# Fitting a nanobody to an XRE family regulator

The surface covered by this nanobody lay on an XRE family transcriptional regulator from the Rhizobium/Agrobacterium group. It comprised two short loops and their flanking helices, where small alanine and glycine residues sat among tyrosines, lysines and backbone groups available for hydrogen bonding.

Target sequence: MSKSLSSAEHEQLIRMITRKRHAAGYTQEYVSKAIGQHQSYMAKLETGQRRLDVVEYIAISKVIGFDPAAELQVLATQFDLASFRG

Starting nanobody: DVQLVESGGGLVQAGGSLGLSCAASGTISKHYIMGWYRQAPGKQREMVATSNIFGYTNYADSAKGRFTISRDNAKNTVYLQMNSLKPEDTAVYYCNYVDLSVDSRIKRYWGQGTQVTVSS

Co-folded model of the target and the binder:
Amino acid sequence: MSKSLSSAEHEQLIRMITRKRHAAGYTQEYVSKAIGQHQSYMAKLETGQRRLDVVEYIAISKVIGFDPAAELQVLATQFDLASFRG
Amino acid sequence: DVQLVESGGGLVQAGGSLGLSCAASGTISKHYIMGWYRQAPGKQREMVATSNIFGYTNYADSAKGRFTISRDNAKNTVYLQMNSLKPEDTAVYYCNYVDLSVDSRIKRYWGQGTQVTVSS
Repeated sequence: MSKSLSSAEHEQLIRMITRKRHAAGYTQEYVSKAIGQHQSYMAKLETGQRRLDVVEYIAISKVIGFDPAAELQVLATQFDLASFRG
Repeated sequence: DVQLVESGGGLVQAGGSLGLSCAASGTISKHYIMGWYRQAPGKQREMVATSNIFGYTNYADSAKGRFTISRDNAKNTVYLQMNSLKPEDTAVYYCNYVDLSVDSRIKRYWGQGTQVTVSS
């Protein structure tokens, strides 16, 4: 697995996305299909089984309706490089 | 805070049509979802249709093909066009606003509801 996929920082990103999807009332399947992915895409993402690139992140934000830049700023403020590196 | 004003409910014959509208006012967030939920007597409140500011919509299976949600972002207003109405669509319809602002300040607002009654 890549270092980022197993990181606390990746988990924080995924938890934020999960909260926004729940607040919007969208199913994992709906979001997956809306961004042109297989119906299981969001489920695998939300359980930590796959990476999320920046373009996919932006697509998800548009479907759900949250501000992708503002949420990244929050995550960046919380980011601990020393902890991430090991 | 956000205030929601619903209109358009009423009594209609089965097979008929009815339009609902909901205007949001107050402190409107840059990112939000508006939509419609309904609650029939003795049942849980259920989603009918939602729309986000980017135009993505979500419909309950019971609404697909018969109901259309639309929005006017300049007026912070959503509309629900309900066609081919059935007696089982009888319910109080509630406008819903979900603030998707940054961090943990996700907050939901509800209208007072408007009665829709479909007679056979």

Residues are numbered sequentially along each chain, not by an antibody scheme. Each round mutated the best nanobody so far, called the baseline, within its binding loops, CDR1, CDR2 and CDR3. All structures and binding effects here were computed and would need to be confirmed by experiment.

1. H31F/I33N/N58Q/D103S was predicted to favor complex formation and became the baseline. Binder I33 had rested against target A24, whereas N33 hydrogen-bonded to the backbone of target I64. S103 bonded to target E71, which the old aspartate had only grazed and may have repelled. F31 and Q58 kept their predecessors' packing partners, while binder V102 lost contact with target A70. The new hydrogen bonds may have helped, but no single mutation could be credited.

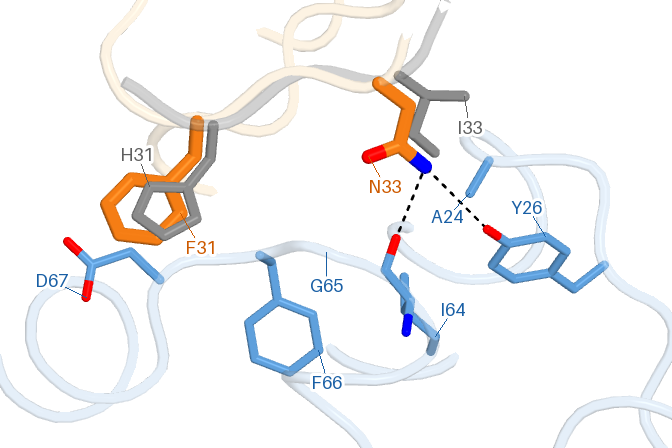
H31F and I33N beside target A24, I64, G65, F66 and D67, with old side chains in gray, new ones in orange and target residues in blue. Only one of the repeated predictions is pictured each time, with dashes for its possible hydrogen bonds; some don't hold up in repeat predictions, and the text doesn't count them.

2. Once F31K/N33D/I106V was made, the binder was expected to grip far more loosely than the baseline, which was kept. F31 had lain across target G65, F66 and D67, N33 had bonded to the target backbone, and I106 had leaned on target R19, K20 and A23. The variant could not be placed reliably, leaving it unclear whether the new charges or the shorter side chain mattered most.

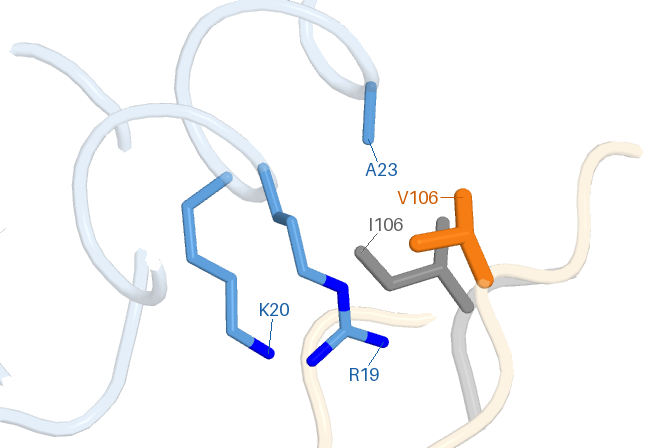
I106V near target R19, K20 and A23, overlaid on the earlier design's pose.

3. The F54R/S101R/S104R variant, set against the baseline, was a far weaker predicted binder and was dropped. F54 had packed against target K62 and G65, while the two serines made little or no contact. No dependable binding arrangement emerged. Three added positive charges may have been a poor match for a surface bearing target K20 and K62.

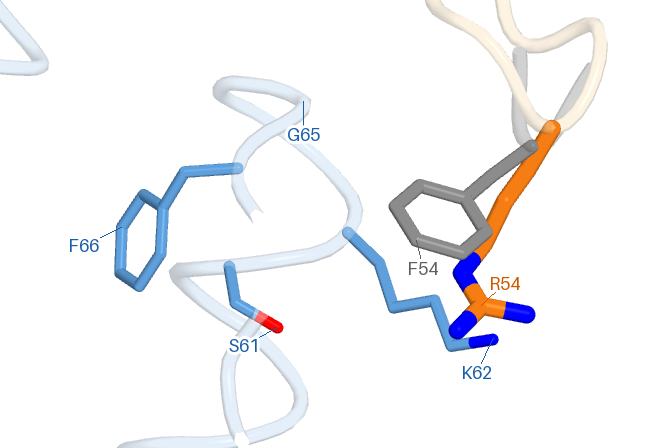
F54R near target S61, K62, G65 and F66, overlaid on the earlier design's pose.

4. N33D alone sharply weakened predicted affinity and was discarded. The variant had no trustworthy pose, but chemistry suggested a reason. Asparagine can donate a hydrogen bond to a backbone carbonyl, such as that of target I64. Aspartate has nearly the same shape, yet lacks that donor and carries a negative charge. This mutation could have been enough to sink round 2.

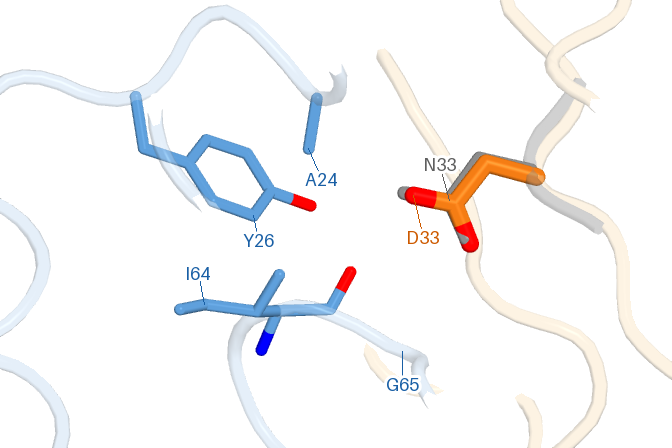
N33D near target A24, Y26, I64 and G65, overlaid on the earlier design's pose.

5. Y56R was computed to disfavor complex formation, so the tyrosine stayed. Its ring had rested on target K62, and the arginine variant's placement was uncertain. An aromatic ring can lie along the hydrocarbon stem of a lysine, whereas arginine may have brought two positive charges too close.

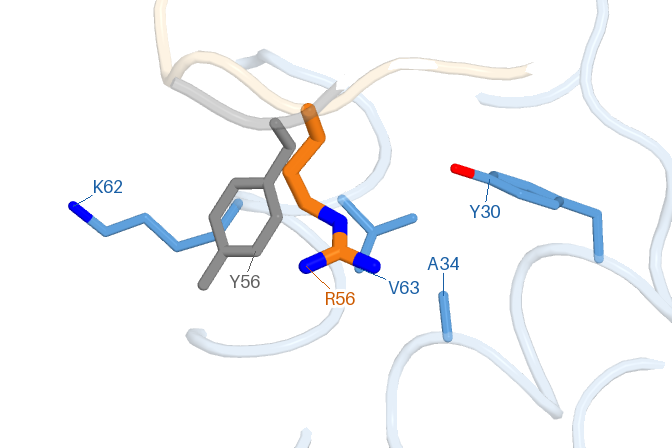
Y56R with target Y30, A34, K62 and V63.

6. With F31E/F54T/S101Y/I106V in place, the predicted grip was much looser, and the baseline stood. The mutations removed both phenylalanines that lay against target G65, enlarged a serine near target K20 and shortened a side chain touching target A23. Lost aromatic packing was a plausible cause, although there was no reliable structure to check it against.

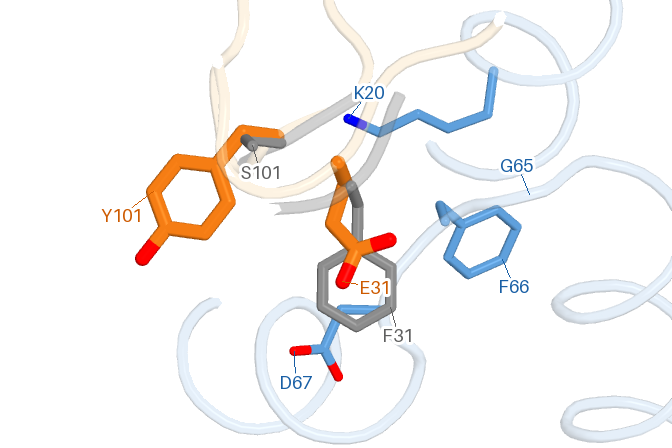
F31E and S101Y with target K20, G65, F66 and D67.

7. The S101R variant was modelled as a weaker binder than the baseline and was set aside. The serine had only brushed target K20 and E71, and the arginine's contacts could not be established. Its bulk or charge may have been unwelcome near the lysine. The loss was smaller than in round 3, suggesting that the other mutations there had added to the harm.

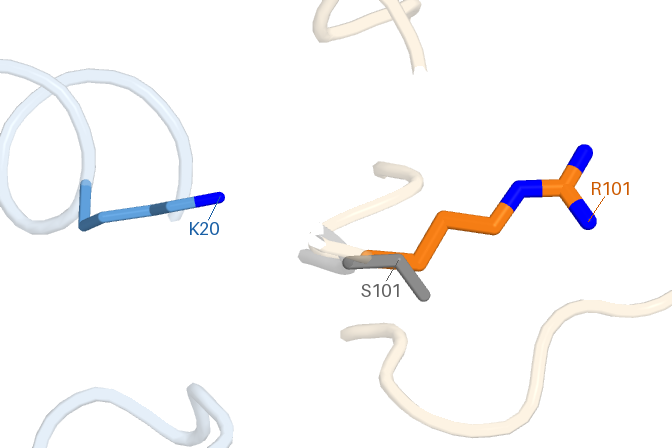
S101R beside target K20.

8. T50L greatly improved predicted affinity and was carried forward. Threonine had scarcely reached target Y26, but leucine packed against both G25 and Y26. Elsewhere, binder Q58 gained a hydrogen bond to target T27, and binder S103 lost one to target E71. The larger, nonpolar side chain probably filled spare room against this target loop, and as the only mutation it could take the credit.

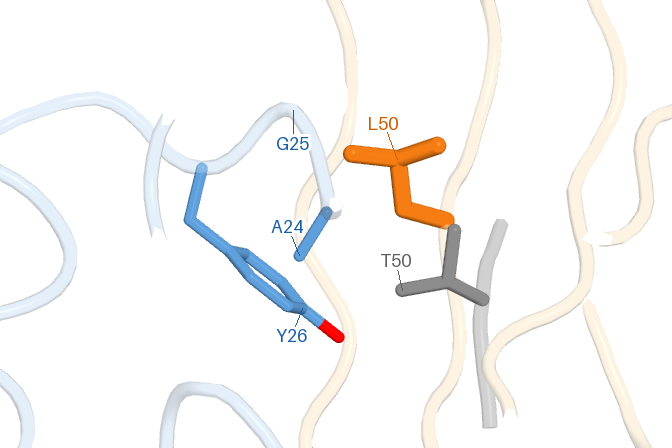
T50L with target A24, G25 and Y26.

9. D99N/L100M/R108K was predicted to leave complex formation about as favorable as before, so the baseline was unchanged. Methionine kept leucine's contacts and added packing against target K20 and A24, K108 settled against target A23, and binder position 99 still had no steady partner. Binder S103 gained a hydrogen bond to target R19, but binder Q58 lost its bonds to target G25 and T27. Gains and losses may have cancelled.

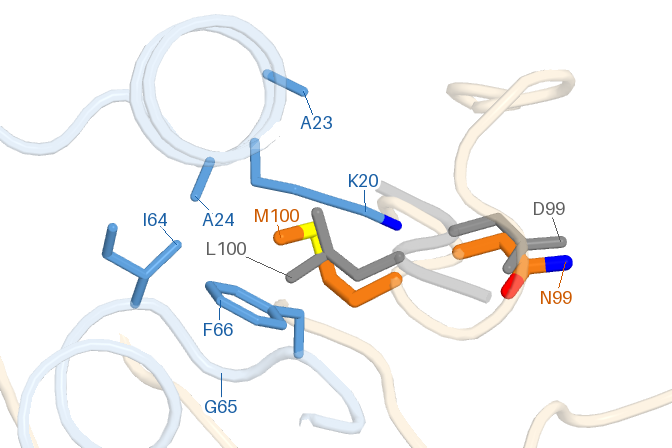
L100M and D99N with target K20, A23, A24, G65 and F66.

10. After F31G/S51A/L100V/S101L, the binder was expected to hold on far more loosely, and the set was rejected. Glycine gave up the ring's contacts with target F66 and D67, while V100 packed against target A23 and A24 instead of G65 and F66. A51 still only skimmed target Y26. L101 traded a backbone bond to target K20 for a bond and packing with target D67, and binder I106 lost contact with K20. Uncovering target F66 may have outweighed the new contacts.

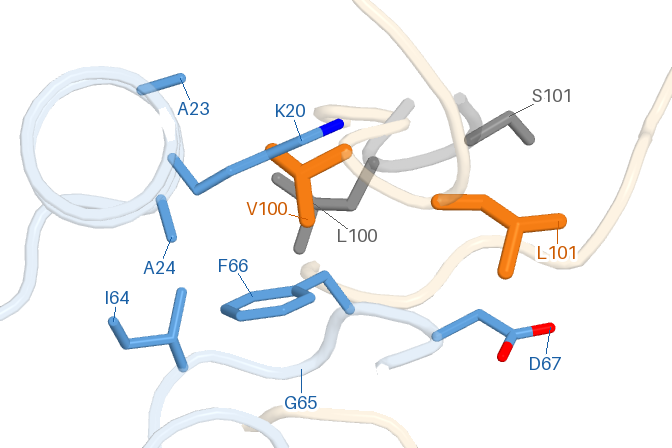
L100V and S101L with target K20, A23, A24, G65, F66 and D67.

11. The Y32N/L100M/S104T variant was a stronger predicted binder than the baseline and replaced it. Methionine again added target K20 and A24 to its packing partners, while neither N32 nor T104 made steady contact. Binder V102 reached target V74, although binder F54 and I106 lost contact with target G65 and K20, respectively. The flexible methionine was a tempting explanation, but it had also been present in the neutral round 9, so the gain belonged to the combination.

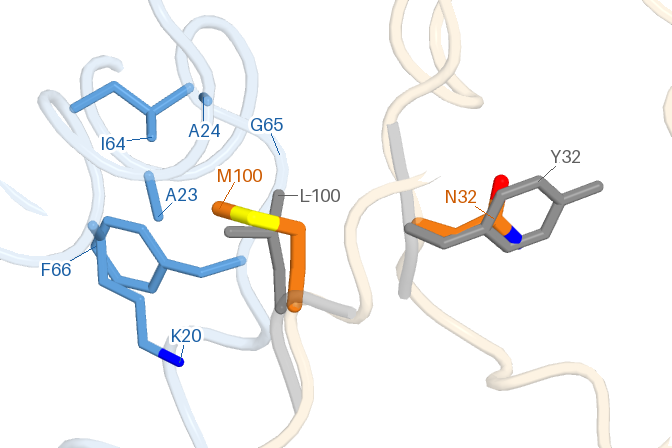
L100M and Y32N with target K20, A23, A24, G65 and F66.

12. N52V cut predicted affinity steeply and was not kept. The asparagine side chain had hydrogen-bonded to the backbone of target K62 and V63, and the residue had also touched target G65 and bonded to target Y26 through its own backbone. Valine's branched, nonpolar side chain cannot form hydrogen bonds, which may explain why no convincing complex emerged.

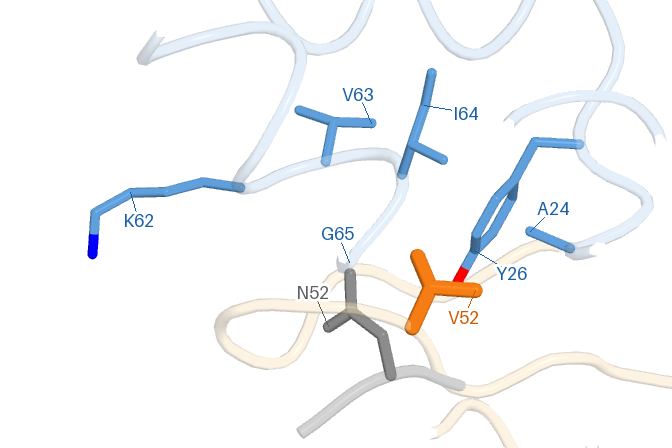
N52V near target Y26, K62, V63 and G65, overlaid on the earlier design's pose.

13. F31Y/T57R/I106L/R108W was computed to strongly disfavor complex formation, leaving the baseline in place. F31 had covered target F66 and D67, and T57 had made a backbone bond to target Y30. I106 had packed against target A23, whose backbone also bonded to binder R108. The larger replacements may have crowded the interface, but without a reliable pose the contacts could not identify a cause.

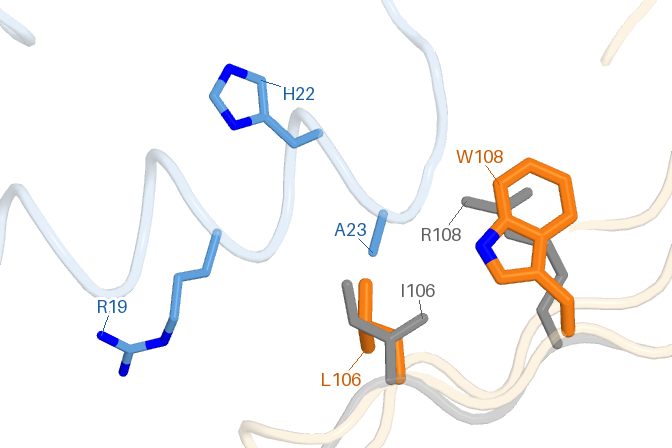
I106L and R108W near target R19, H22 and A23, overlaid on the earlier design's pose.

14. Once L50N/S51P/S101R/V102I was introduced, the modelled grip was far looser, and the variant was abandoned. Its position on the target was unresolved. It made the leucine against target G25 and Y26 polar, put a backbone-restricting proline in CDR2, repeated the arginine from round 7 and enlarged the valine against target A70, E71 and V74. Any of these could have contributed.

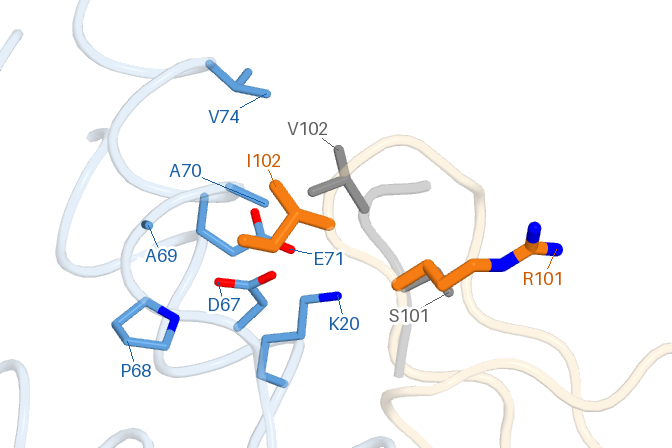
V102I and S101R near target K20, D67, A70, E71 and V74, overlaid on the earlier design's pose.

15. Compared with the baseline, Y56N was a much weaker predicted binder and went no further. Tyrosine had packed against target K62 and V63 and made a backbone bond to target Y26. With asparagine, the binder shifted and the new side chain bonded to the backbone of target T47. Binder N52 and Q58 also lost hydrogen bonds along the target's G25 to T27 loop, suggesting that the ring had helped hold CDR2 in position.

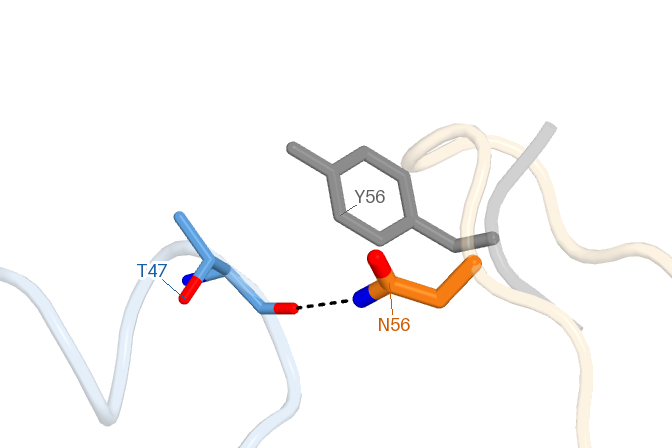
Y56N beside target T47, with the old binder overlaid on the new pose.

16. R108K left predicted affinity essentially as it was, and the baseline kept its arginine. A hydrogen bond to the backbone of target A23 gave way to packing against the same residue, while binder M100 picked up contact with target I64. Either long, positively charged side chain seemed to suit this spot.

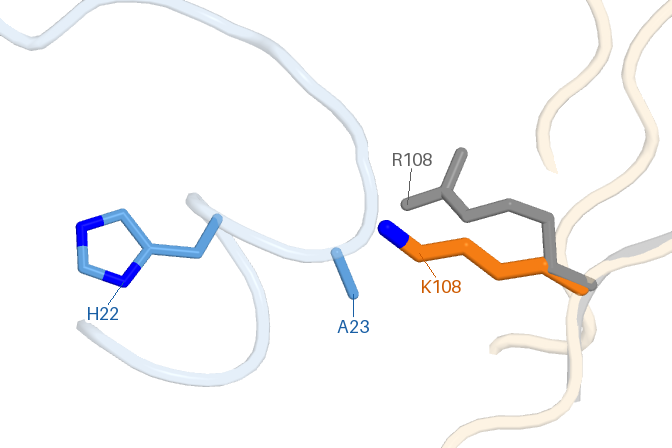
R108K with target H22 and A23.

17. L50G/F54I/R108K was predicted to disfavor complex formation heavily and was turned down. Glycine lost leucine's packing against target G25 and Y26, while I54 still met target K62 and K108 again lay against target A23. Binder Q58 lost a bond to target T27, and binder M100 lost contact with target A24. Given rounds 8 and 16, the missing leucine was the leading suspect, although F54I was never tested alone.

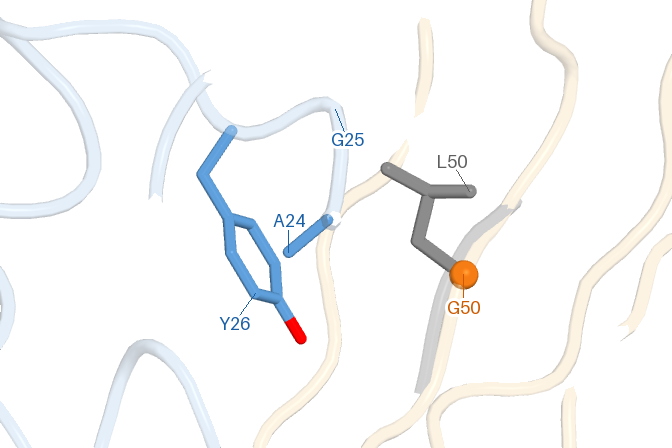
L50G with target A24, G25 and Y26.

18. With S51F/Y56H/S101T, the binder was expected to grip far less tightly, and the baseline was retained. No credible pose was found. Binder S51 had only grazed target Y26, so a phenylalanine there may have disturbed the nanobody's own packing. Histidine may have covered target K62 and V63 less well than tyrosine, and the fate of the backbone bond from binder position 101 to target K20 was unknown.

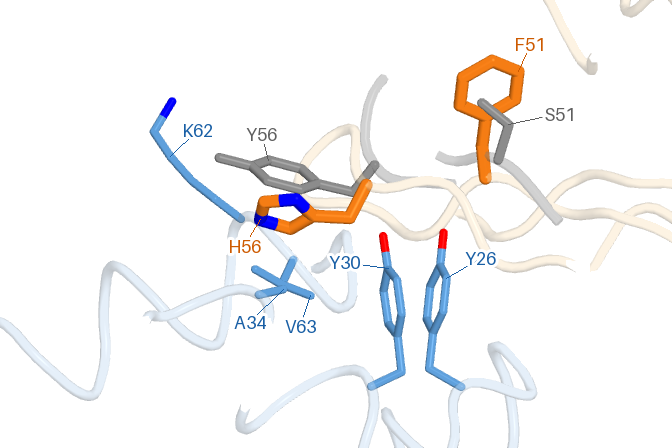
Y56H and S51F near target Y26, Y30, K62 and V63, overlaid on the earlier design's pose.

The best design overall came from round 11 and carried H31F/Y32N/I33N/T50L/N58Q/L100M/D103S/S104T, accumulated in rounds 1, 8 and 11. It was predicted to bind far better than the starting nanobody, and its interface was modelled with confidence.

Final nanobody: DVQLVESGGGLVQAGGSLGLSCAASGTISKFNNMGWYRQAPGKQREMVALSNIFGYTQYADSAKGRFTISRDNAKNTVYLQMNSLKPEDTAVYYCNYVDMSVSTRIKRYWGQGTQVTVSS

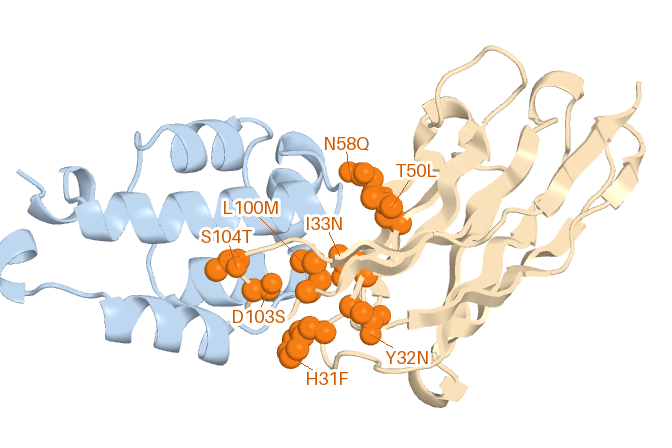
The whole final complex, with the target in pale blue, the binder in pale orange and side chains that differ from the start as orange spheres.

For this target, the predictions favor nonpolar packing over the two loops, combined with neutral amides that hydrogen-bond to their backbone. Single mutations gave the clearest support to four binder residues: leucine at 50 against target G25 and Y26, asparagine at 33 for the backbone of target I64, asparagine at 52 for that of target K62 and V63, and tyrosine at 56 against those same two residues.

Less direct evidence favors binder F31 over target F66 and D67, binder F54 against target K62, and binder Q58 along target G25 to T27. In the binder's CDR3, M100 spanned target K20, A24, G65 and F66, while V102 met the helix bearing target A70 and V74, and I106 rested on target A23. Binder position 108 accepted arginine or lysine.

The predictions argue against an acid at binder position 33, a nonpolar replacement such as valine at 52, arginine at 56 or 101, and a small polar residue at 56. Combinations that removed the leucine at 50 or the phenylalanines at 31 and 54 also fared poorly, so the favored binder keeps that packing along with its bonds to the target's backbone.